# Tuning a minibinder against a BspA family protein

The target is a BspA family leucine-rich repeat surface protein from Helicobacter: MSNQMIKRYFPKTNAALKALVKDESVHLGEIDVHAVEDMSFVFSNHEFDGDGGINFNADFECQNSKGLETWDVSHVKNMAGMFCGLKYFNHDISNWDVSSVTNMHSMFRVCIYFNQPLEKWDVSKVTNMHKMFLGCLEFNQSLENWDVSSVGKMMDMFSGCDVLEKLPKWYLKRNKGEKD

The starting minibinder has 76 residues: DQRNIEMLNDILARAIIAHDDPNMNDPRVKAAALDFIRAVHRALKSGLPISDGYVEASQARLDEFEGFVARQRALQ

Structure prediction before any mutation:
Amino acid sequence: MSNQMIKRYFPKTNAALKALVKDESVHLGEIDVHAVEDMSFVFSNHEFDGDGGINFNADFECQNSKGLETWDVSHVKNMAGMFCGLKYFNHDISNWDVSSVTNMHSMFRVCIYFNQPLEKWDVSKVTNMHKMFLGCLEFNQSLENWDVSSVGKMMDMFSGCDVLEKLPKWYLKRNKGEKD
Amino acid sequence: DQRNIEMLNDILARAIIAHDDPNMNDPRVKAAALDFIRAVHRALKSGLPISDGYVEASQARLDEFEGFVARQRALQ
């Protein structure tokens, strides 16, 4: 049974969407996200630094998640750092269509309690998974069936995934000996 | 006890960030930070009450790691 909400917000930019998700009075299901292809750091107060890393700001954590599962993200290209630093984030986004995404750098970095089943995600267009699950201390889901043939960057992807029982074979082939 | 759990989770997140920092460049300090991360995580998963003293000790330990990172950054 669908409980679709009437759309009340129509952001055109990453910054406009980011401002809306930080507003605790906004139900996320009332946001029409189709005009925003770049969702990098939308729920995060961090940003890429000038050297290809991420500047962390641990003083802020967005807690608004009501209706997030209803977003149509089939058009989105960039999800880098989208939930970075959200230590309590564990919302079920397993049904998202991420098939257009090319960048997932740090998407769940320092999402300490994140443990959702993502094995059905079509990641075939993703080129960057650097640090995607870094510090996901409770993450223990299989990603064995992911098509990572387009991924060129996956350094430290599972660093700190202390309870992950088995690293994917595709990760071991590229990153022999790397586990933190 | 709920406030202490929240404080430890903040400490845990900051420790993960410090451990990953490029200026966490002494292998012994980096290994100690990882041990600390794992100890705090285990304490949180145990379901046992978290004392004020444990939070205070954990904060002091985090301050040491963040201080190390800050000093190394200043040497850049």

The site lies in the target's loops, where hydrophobic Val110, Ile112, Leu134 and Leu137 are accompanied by basic Lys87, Arg109 and Lys131 and acidic Glu138, Asp156, Asp162 and Asp180. The binder meets it with helices 1 and 2.

All structures and binding effects here are computed, and none has been tested experimentally. Each variant makes substitutions in the template, the best binder so far.

## 1. Ile37Gln and Lys45Phe

Is binding preserved in this variant?

Prediction: No, it is greatly reduced. In the template's helix 2, Ile37 rests against target Leu137 and Lys45 pairs with target Glu138. The variant cannot be placed reliably, perhaps because it gives up both a hydrophobic contact and a charge pair.

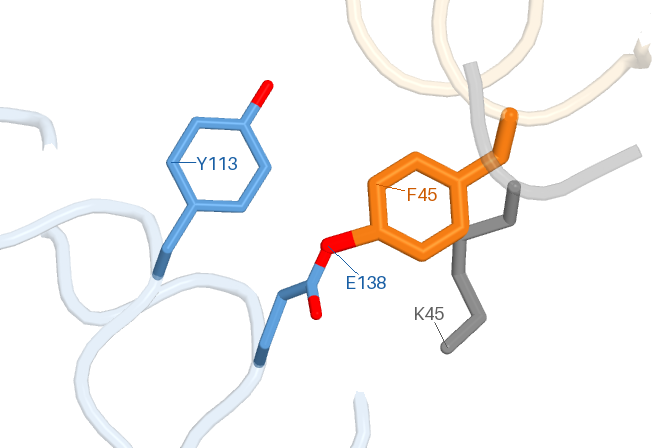
Lys45Phe is shown near target Tyr113 and Glu138, with the old side chain gray, the new one orange and target residues blue. These views use one predicted model apiece and draw its polar contacts as dashes; some don't hold up in repeat predictions, and the text doesn't count them.

## 2. Leu12Phe and Arg14Lys

Is this variant a stronger binder than the template?

Prediction: No, far weaker. On helix 1, Leu12 nestles against target Ile112 and Leu137, while Arg14 has no stable partner. Phenylalanine may be too bulky, though the variant's binding geometry is uncertain.

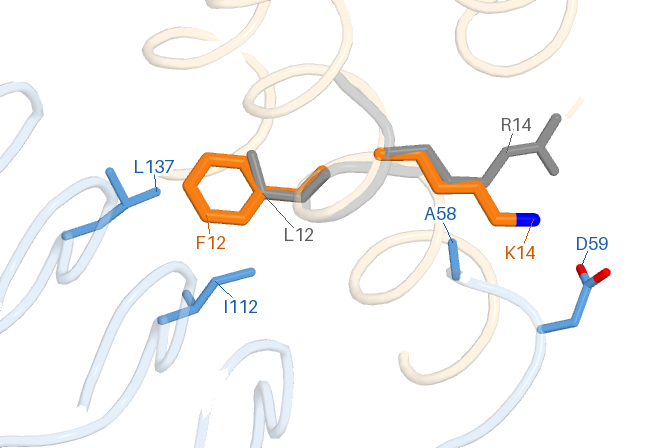
Leu12Phe and Arg14Lys are overlaid on the template's pose near target Ala58, Asp59, Ile112 and Leu137.

## 3. Asn9Glu and Asp20Met

Do these substitutions improve binding?

Prediction: No, they make it much worse. In helix 1, Asn9 hydrogen-bonds to target Tyr113, and Asp20 forms salt bridges with target Arg109 and Lys131. Methionine cannot supply that charge, which may help explain why no dependable complex emerges.

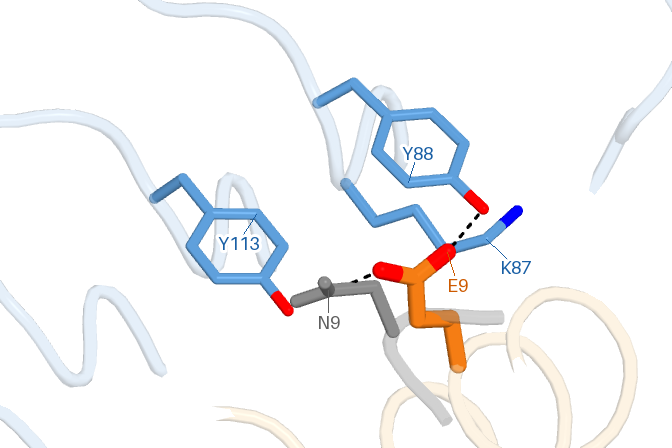
Asn9Glu appears beside target Lys87, Tyr88 and Tyr113.

## 4. Ile37Thr, Arg38Ala and Lys45Trp

Do these substitutions leave binding unchanged?

Prediction: No, it drops sharply. The original helix 2 residues cover target Leu137 and pair with target Asp162 and Glu138. The variant's placement is unresolved; losing two positive charges plausibly loosens the helix.

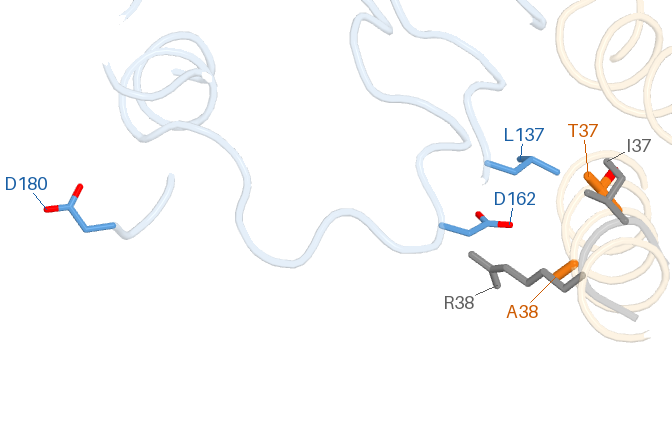
Arg38Ala and Ile37Thr appear with target Leu137, Asp162 and Asp180.

## 5. Arg14Lys and Leu34Lys

Is this variant an improvement on the template?

Prediction: Yes, an improvement. Neither original residue engages the target steadily. Lys14 now grazes target Ala58, while Lys34 on helix 2 forms a salt bridge with target Asp180, although binder Arg38 loses its packing against target Asp162. The added charge pair is a plausible cause, but neither substitution is tested alone. Both enter the template.

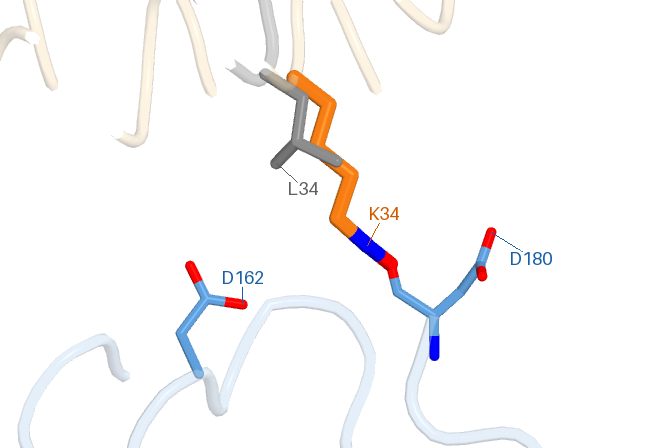
Leu34Lys appears with target Asp162 and Asp180.

## 6. Leu12Glu, Asp20Glu and Ile37Val

Is binding preserved with these substitutions?

Prediction: No, it is severely reduced. Binder Leu12 and Ile37 both meet target Leu137, and binder Asp20 pairs with target Arg109 and Lys131. Bringing charge into the hydrophobic patch may be costly, but the new contacts cannot be trusted.

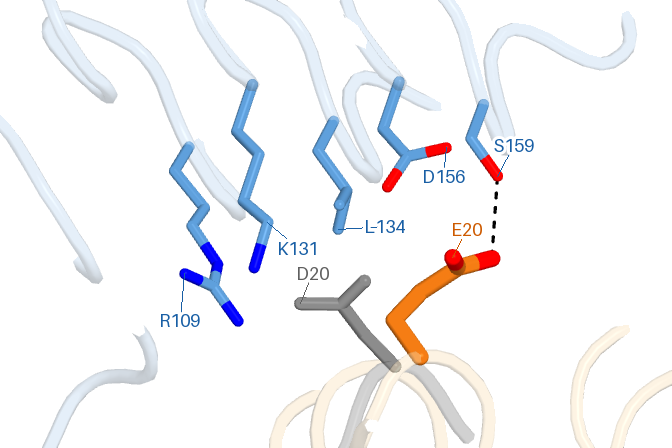
Asp20Glu appears among target Arg109, Lys131, Leu134 and Asp156.

## 7. Lys45Arg, Asp52Ala and Glu56Arg

Does this variant bind more strongly than the template?

Prediction: Yes, more strongly. In the current template, Lys45 only brushes target Glu138; arginine forms a salt bridge there, perhaps through its longer reach. Binder positions 52 and 56, on helix 3, make no lasting contact before or after, though they could contribute indirectly. All three substitutions are carried forward.

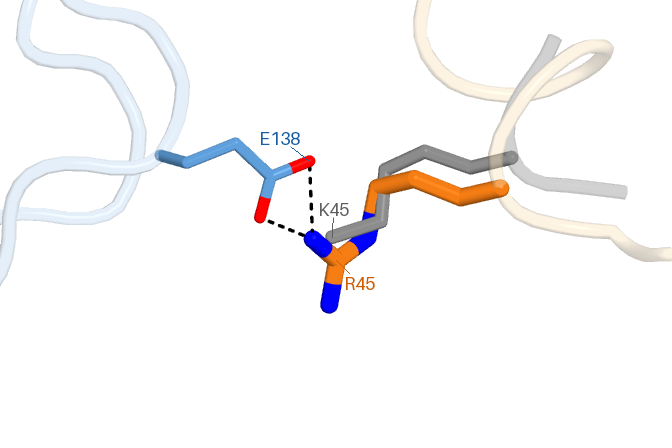
Lys45Arg appears beside target Glu138.

## 8. Asp10Arg and Lys34Asp

Do these charge reversals leave binding unchanged?

Prediction: No, it falls steeply. The template's salt bridges from Asp10 (helix 1) to target Lys87 and from Lys34 to target Asp180 both disappear. Arg10 merely skims the target and Asp34 finds no steady partner, suggesting that the sign of the charge matters.

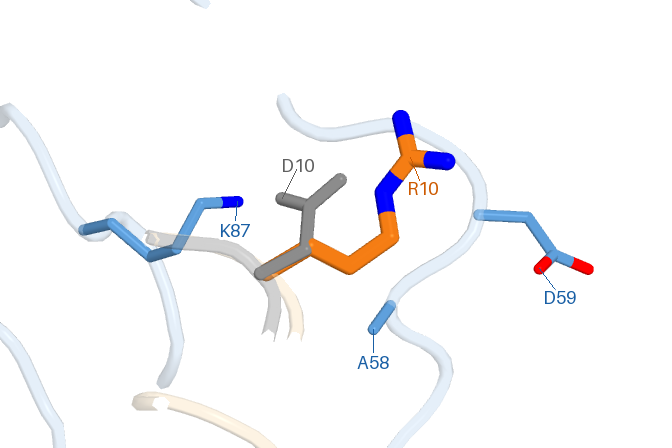
Asp10Arg appears with target Ala58, Asp59 and Lys87.

## 9. Met7Gln and Arg73Lys

Do these substitutions improve binding?

Prediction: No, they are roughly neutral. Binder positions 7 (helix 1) and 73 (helix 3) hold no persistent target contact in either form, which probably explains the tolerance. The template stays unchanged.

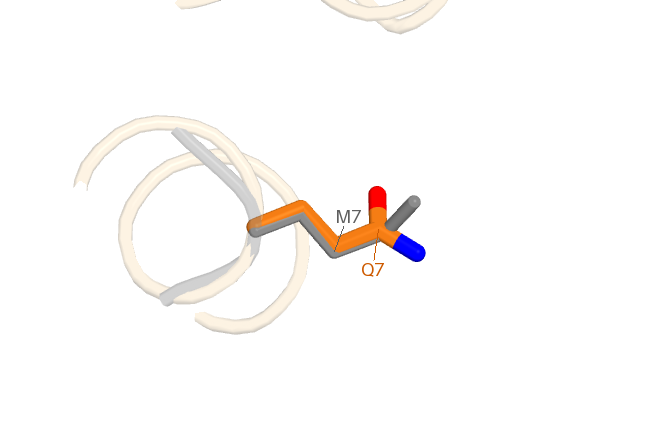
Met7Gln is shown with no target residue close enough to draw.

## 10. Glu6Asp and Leu12Tyr

Is this variant an advance on the template?

Prediction: No, a large step backward. Glu6 on helix 1 only grazes target Tyr88, whereas Leu12 sits against target Ile112 and Leu137. No reliable arrangement emerges, again hinting that an aromatic ring fits poorly at position 12.

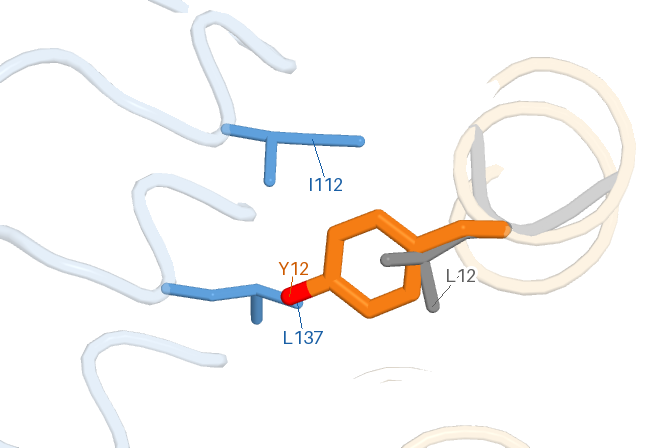
Leu12Tyr is overlaid on the template's pose beside target Ile112 and Leu137.

## 11. His41Met and Arg45Thr

Is binding preserved in this variant?

Prediction: No, it is much reduced. His41 on helix 2 leans on target Leu137 and hydrogen-bonds to target Glu138, which also pairs with binder Arg45. The variant's position is uncertain, but both replacements seem ill-equipped to hold that carboxylate.

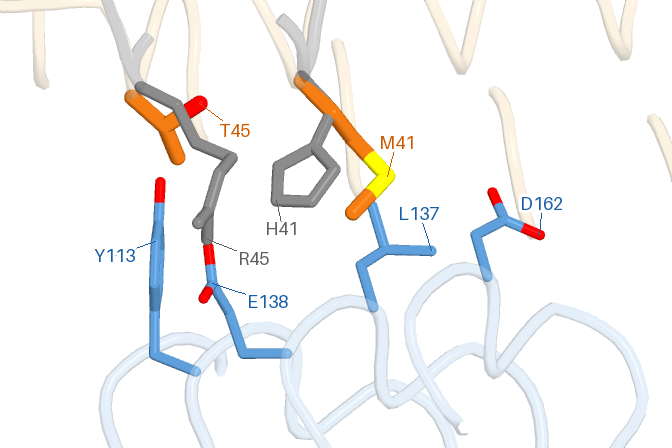
His41Met and Arg45Thr are overlaid on the template's pose near target Leu137 and Glu138.

## 12. Asp20Glu, Arg38Trp and Arg45Gln

Is this variant a stronger binder than the template?

Prediction: No, much weaker. Glu20 keeps its charge yet loses the salt bridges to target Arg109 and Lys131, suggesting that length matters. Trp38 replaces charge pairing with packing against target Asp162, and Gln45 offers target Glu138 only a hydrogen bond. Binder Lys34 also loses its bridge to target Asp180.

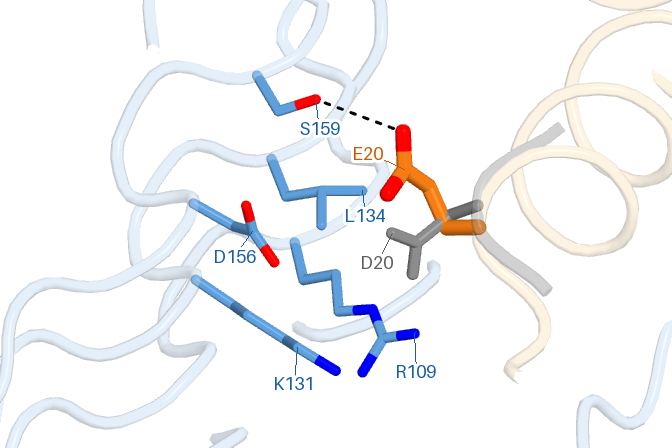
Asp20Glu appears among target Arg109, Lys131, Leu134, Asp156 and Ser159.

## 13. Glu6Tyr, Asp10Met and Ile37Leu

Do these substitutions improve binding?

Prediction: No, they make it worse. Tyr6, like the glutamate before it, scarcely reaches target Tyr88. Met10 forfeits the salt bridge to target Lys87, against which binder Asn9 also stops packing. Leu37 loses hold of target Leu137, so shape may matter alongside hydrophobicity.

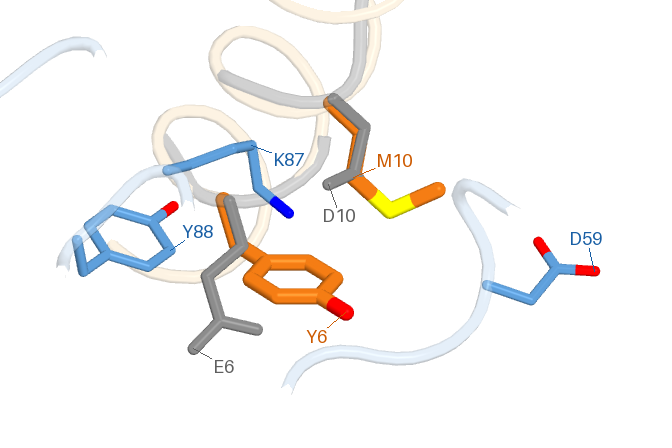
Asp10Met and Glu6Tyr appear with target Asp59, Lys87 and Tyr88.

## 14. Asp10Val, Arg38Met and His41Phe

Do these substitutions leave binding unchanged?

Prediction: No, it declines greatly. Val10, Met38 and Phe41 all lie against the target, but the salt bridges to its Lys87, Asp162 and Asp180 and the hydrogen bond to its Glu138 vanish. Binder Ile37 also leaves target Leu137. New contacts from binder Glu6 and Lys14 apparently cannot compensate.

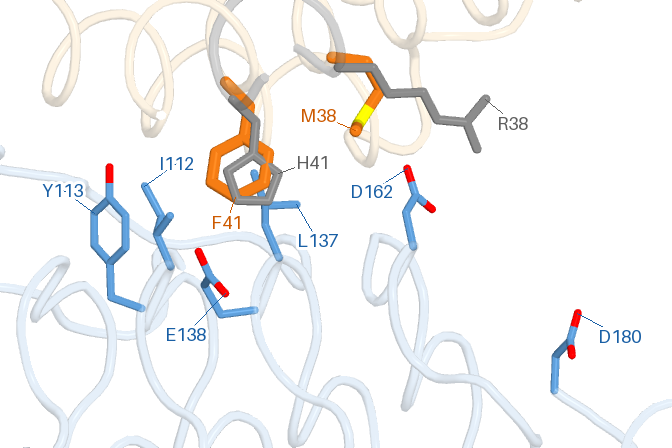
His41Phe and Arg38Met appear with target Leu137, Glu138, Asp162 and Asp180.

## 15. Asn9Tyr, Asp20Met and Arg38Asn

Is this variant an improvement on the template?

Prediction: No, a major step backward. Tyr9 keeps asparagine's contacts and adds target Ile112. However, Met20 and Asn38 surrender their positions' salt bridges, and binder Ile37 slips off target Leu137. These losses probably outweigh the extra packing.

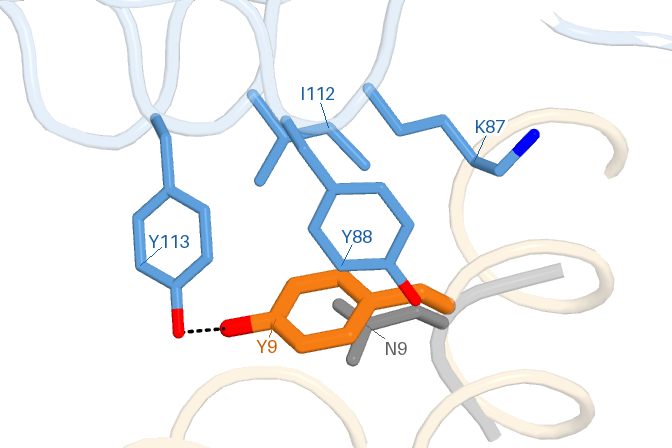
Asn9Tyr appears among target Lys87, Tyr88, Ile112 and Tyr113.

## 16. Ile16His and Asp20Gln

Is binding preserved with these substitutions?

Prediction: No, it is heavily reduced. Ile16 on helix 1 fits against target Val110, Ile112, Gly135 and Leu137. Polar histidine may suit that surface poorly, and Gln20 lacks aspartate's charge for target Arg109 and Lys131. The variant has no clear docking position.

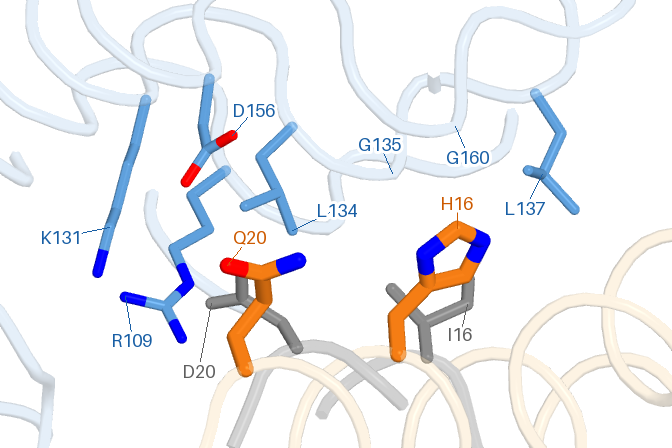
Ile16His and Asp20Gln appear with target Arg109, Lys131, Gly135 and Leu137.

## 17. Leu12Ile, Lys34Asn and Arg45Glu

Does this variant bind more strongly than the template?

Prediction: No, far more weakly. Ile12 retains target Ile112 but loses target Leu137, while binder Ile16 loses target Ile112. Asn34 drops the bridge to target Asp180, and Glu45 faces target Glu138 with like charge, probably turning attraction into repulsion.

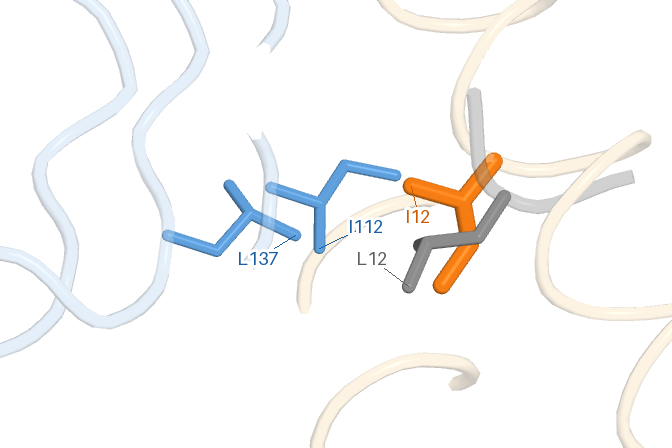
Leu12Ile appears beside target Ile112 and Leu137.

## 18. Asn9Tyr and Leu12Asp

Do these substitutions improve binding?

Prediction: No, they make it far worse. Asn9 normally hydrogen-bonds to target Tyr113, and Leu12 covers target Ile112 and Leu137. This variant cannot be positioned with confidence. Since Tyr9 keeps its contacts in variant 15, charged Asp12 is the likelier culprit, though that is unproven.

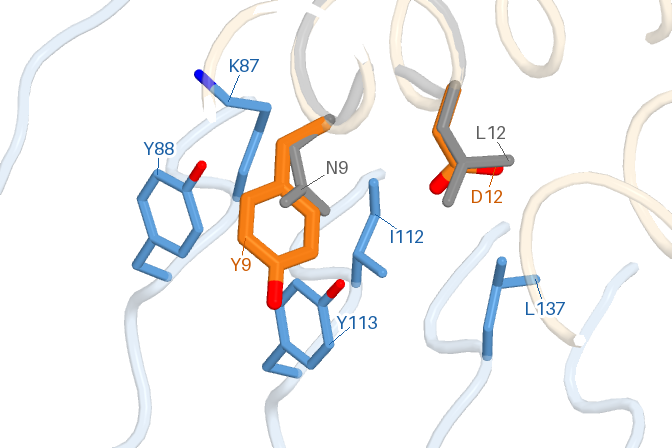
Asn9Tyr and Leu12Asp are overlaid on the template's pose near target Tyr88, Ile112, Tyr113 and Leu137.

## What this target wants from a binder

The best predicted binder is variant 7, carrying Arg14Lys, Leu34Lys, Lys45Arg, Asp52Ala and Glu56Arg: DQRNIEMLNDILAKAIIAHDDPNMNDPRVKAAAKDFIRAVHRALRSGLPISAGYVRASQARLDEFEGFVARQRALQ

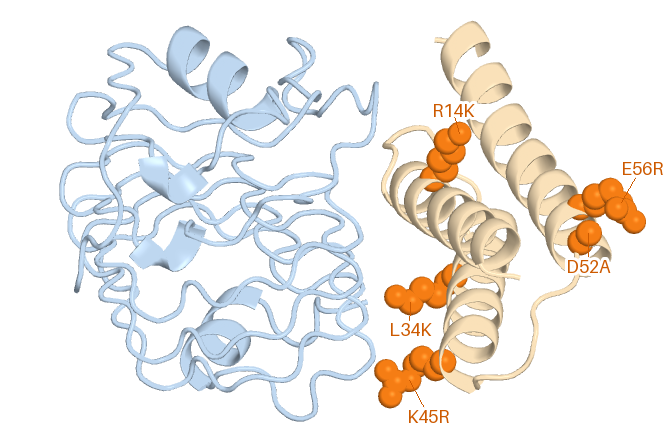
The final complex shows the target in pale blue, the binder in pale orange and side chains changed from the start as orange spheres.

The predictions favor an aliphatic core of binder Leu12, Ile16 and Ile37 around target Leu137, bordered by matched charges. On helix 1, they favor short acidic side chains: Asp10 for target Lys87, and Asp20 for target Arg109 and Lys131. On helix 2, they favor long basic ones: Lys34, Arg38 and Arg45 for target Asp180, Asp162 and Glu138. Binder Asn9 and His41 add hydrogen bonds to target Tyr113 and Glu138.

Every variant combines substitutions, so individual preferences remain inferences. Taken together, the predictions favor avoiding rings or charges in the aliphatic core, reversed charges around it, and hydrophobic packing gained at the expense of salt bridges.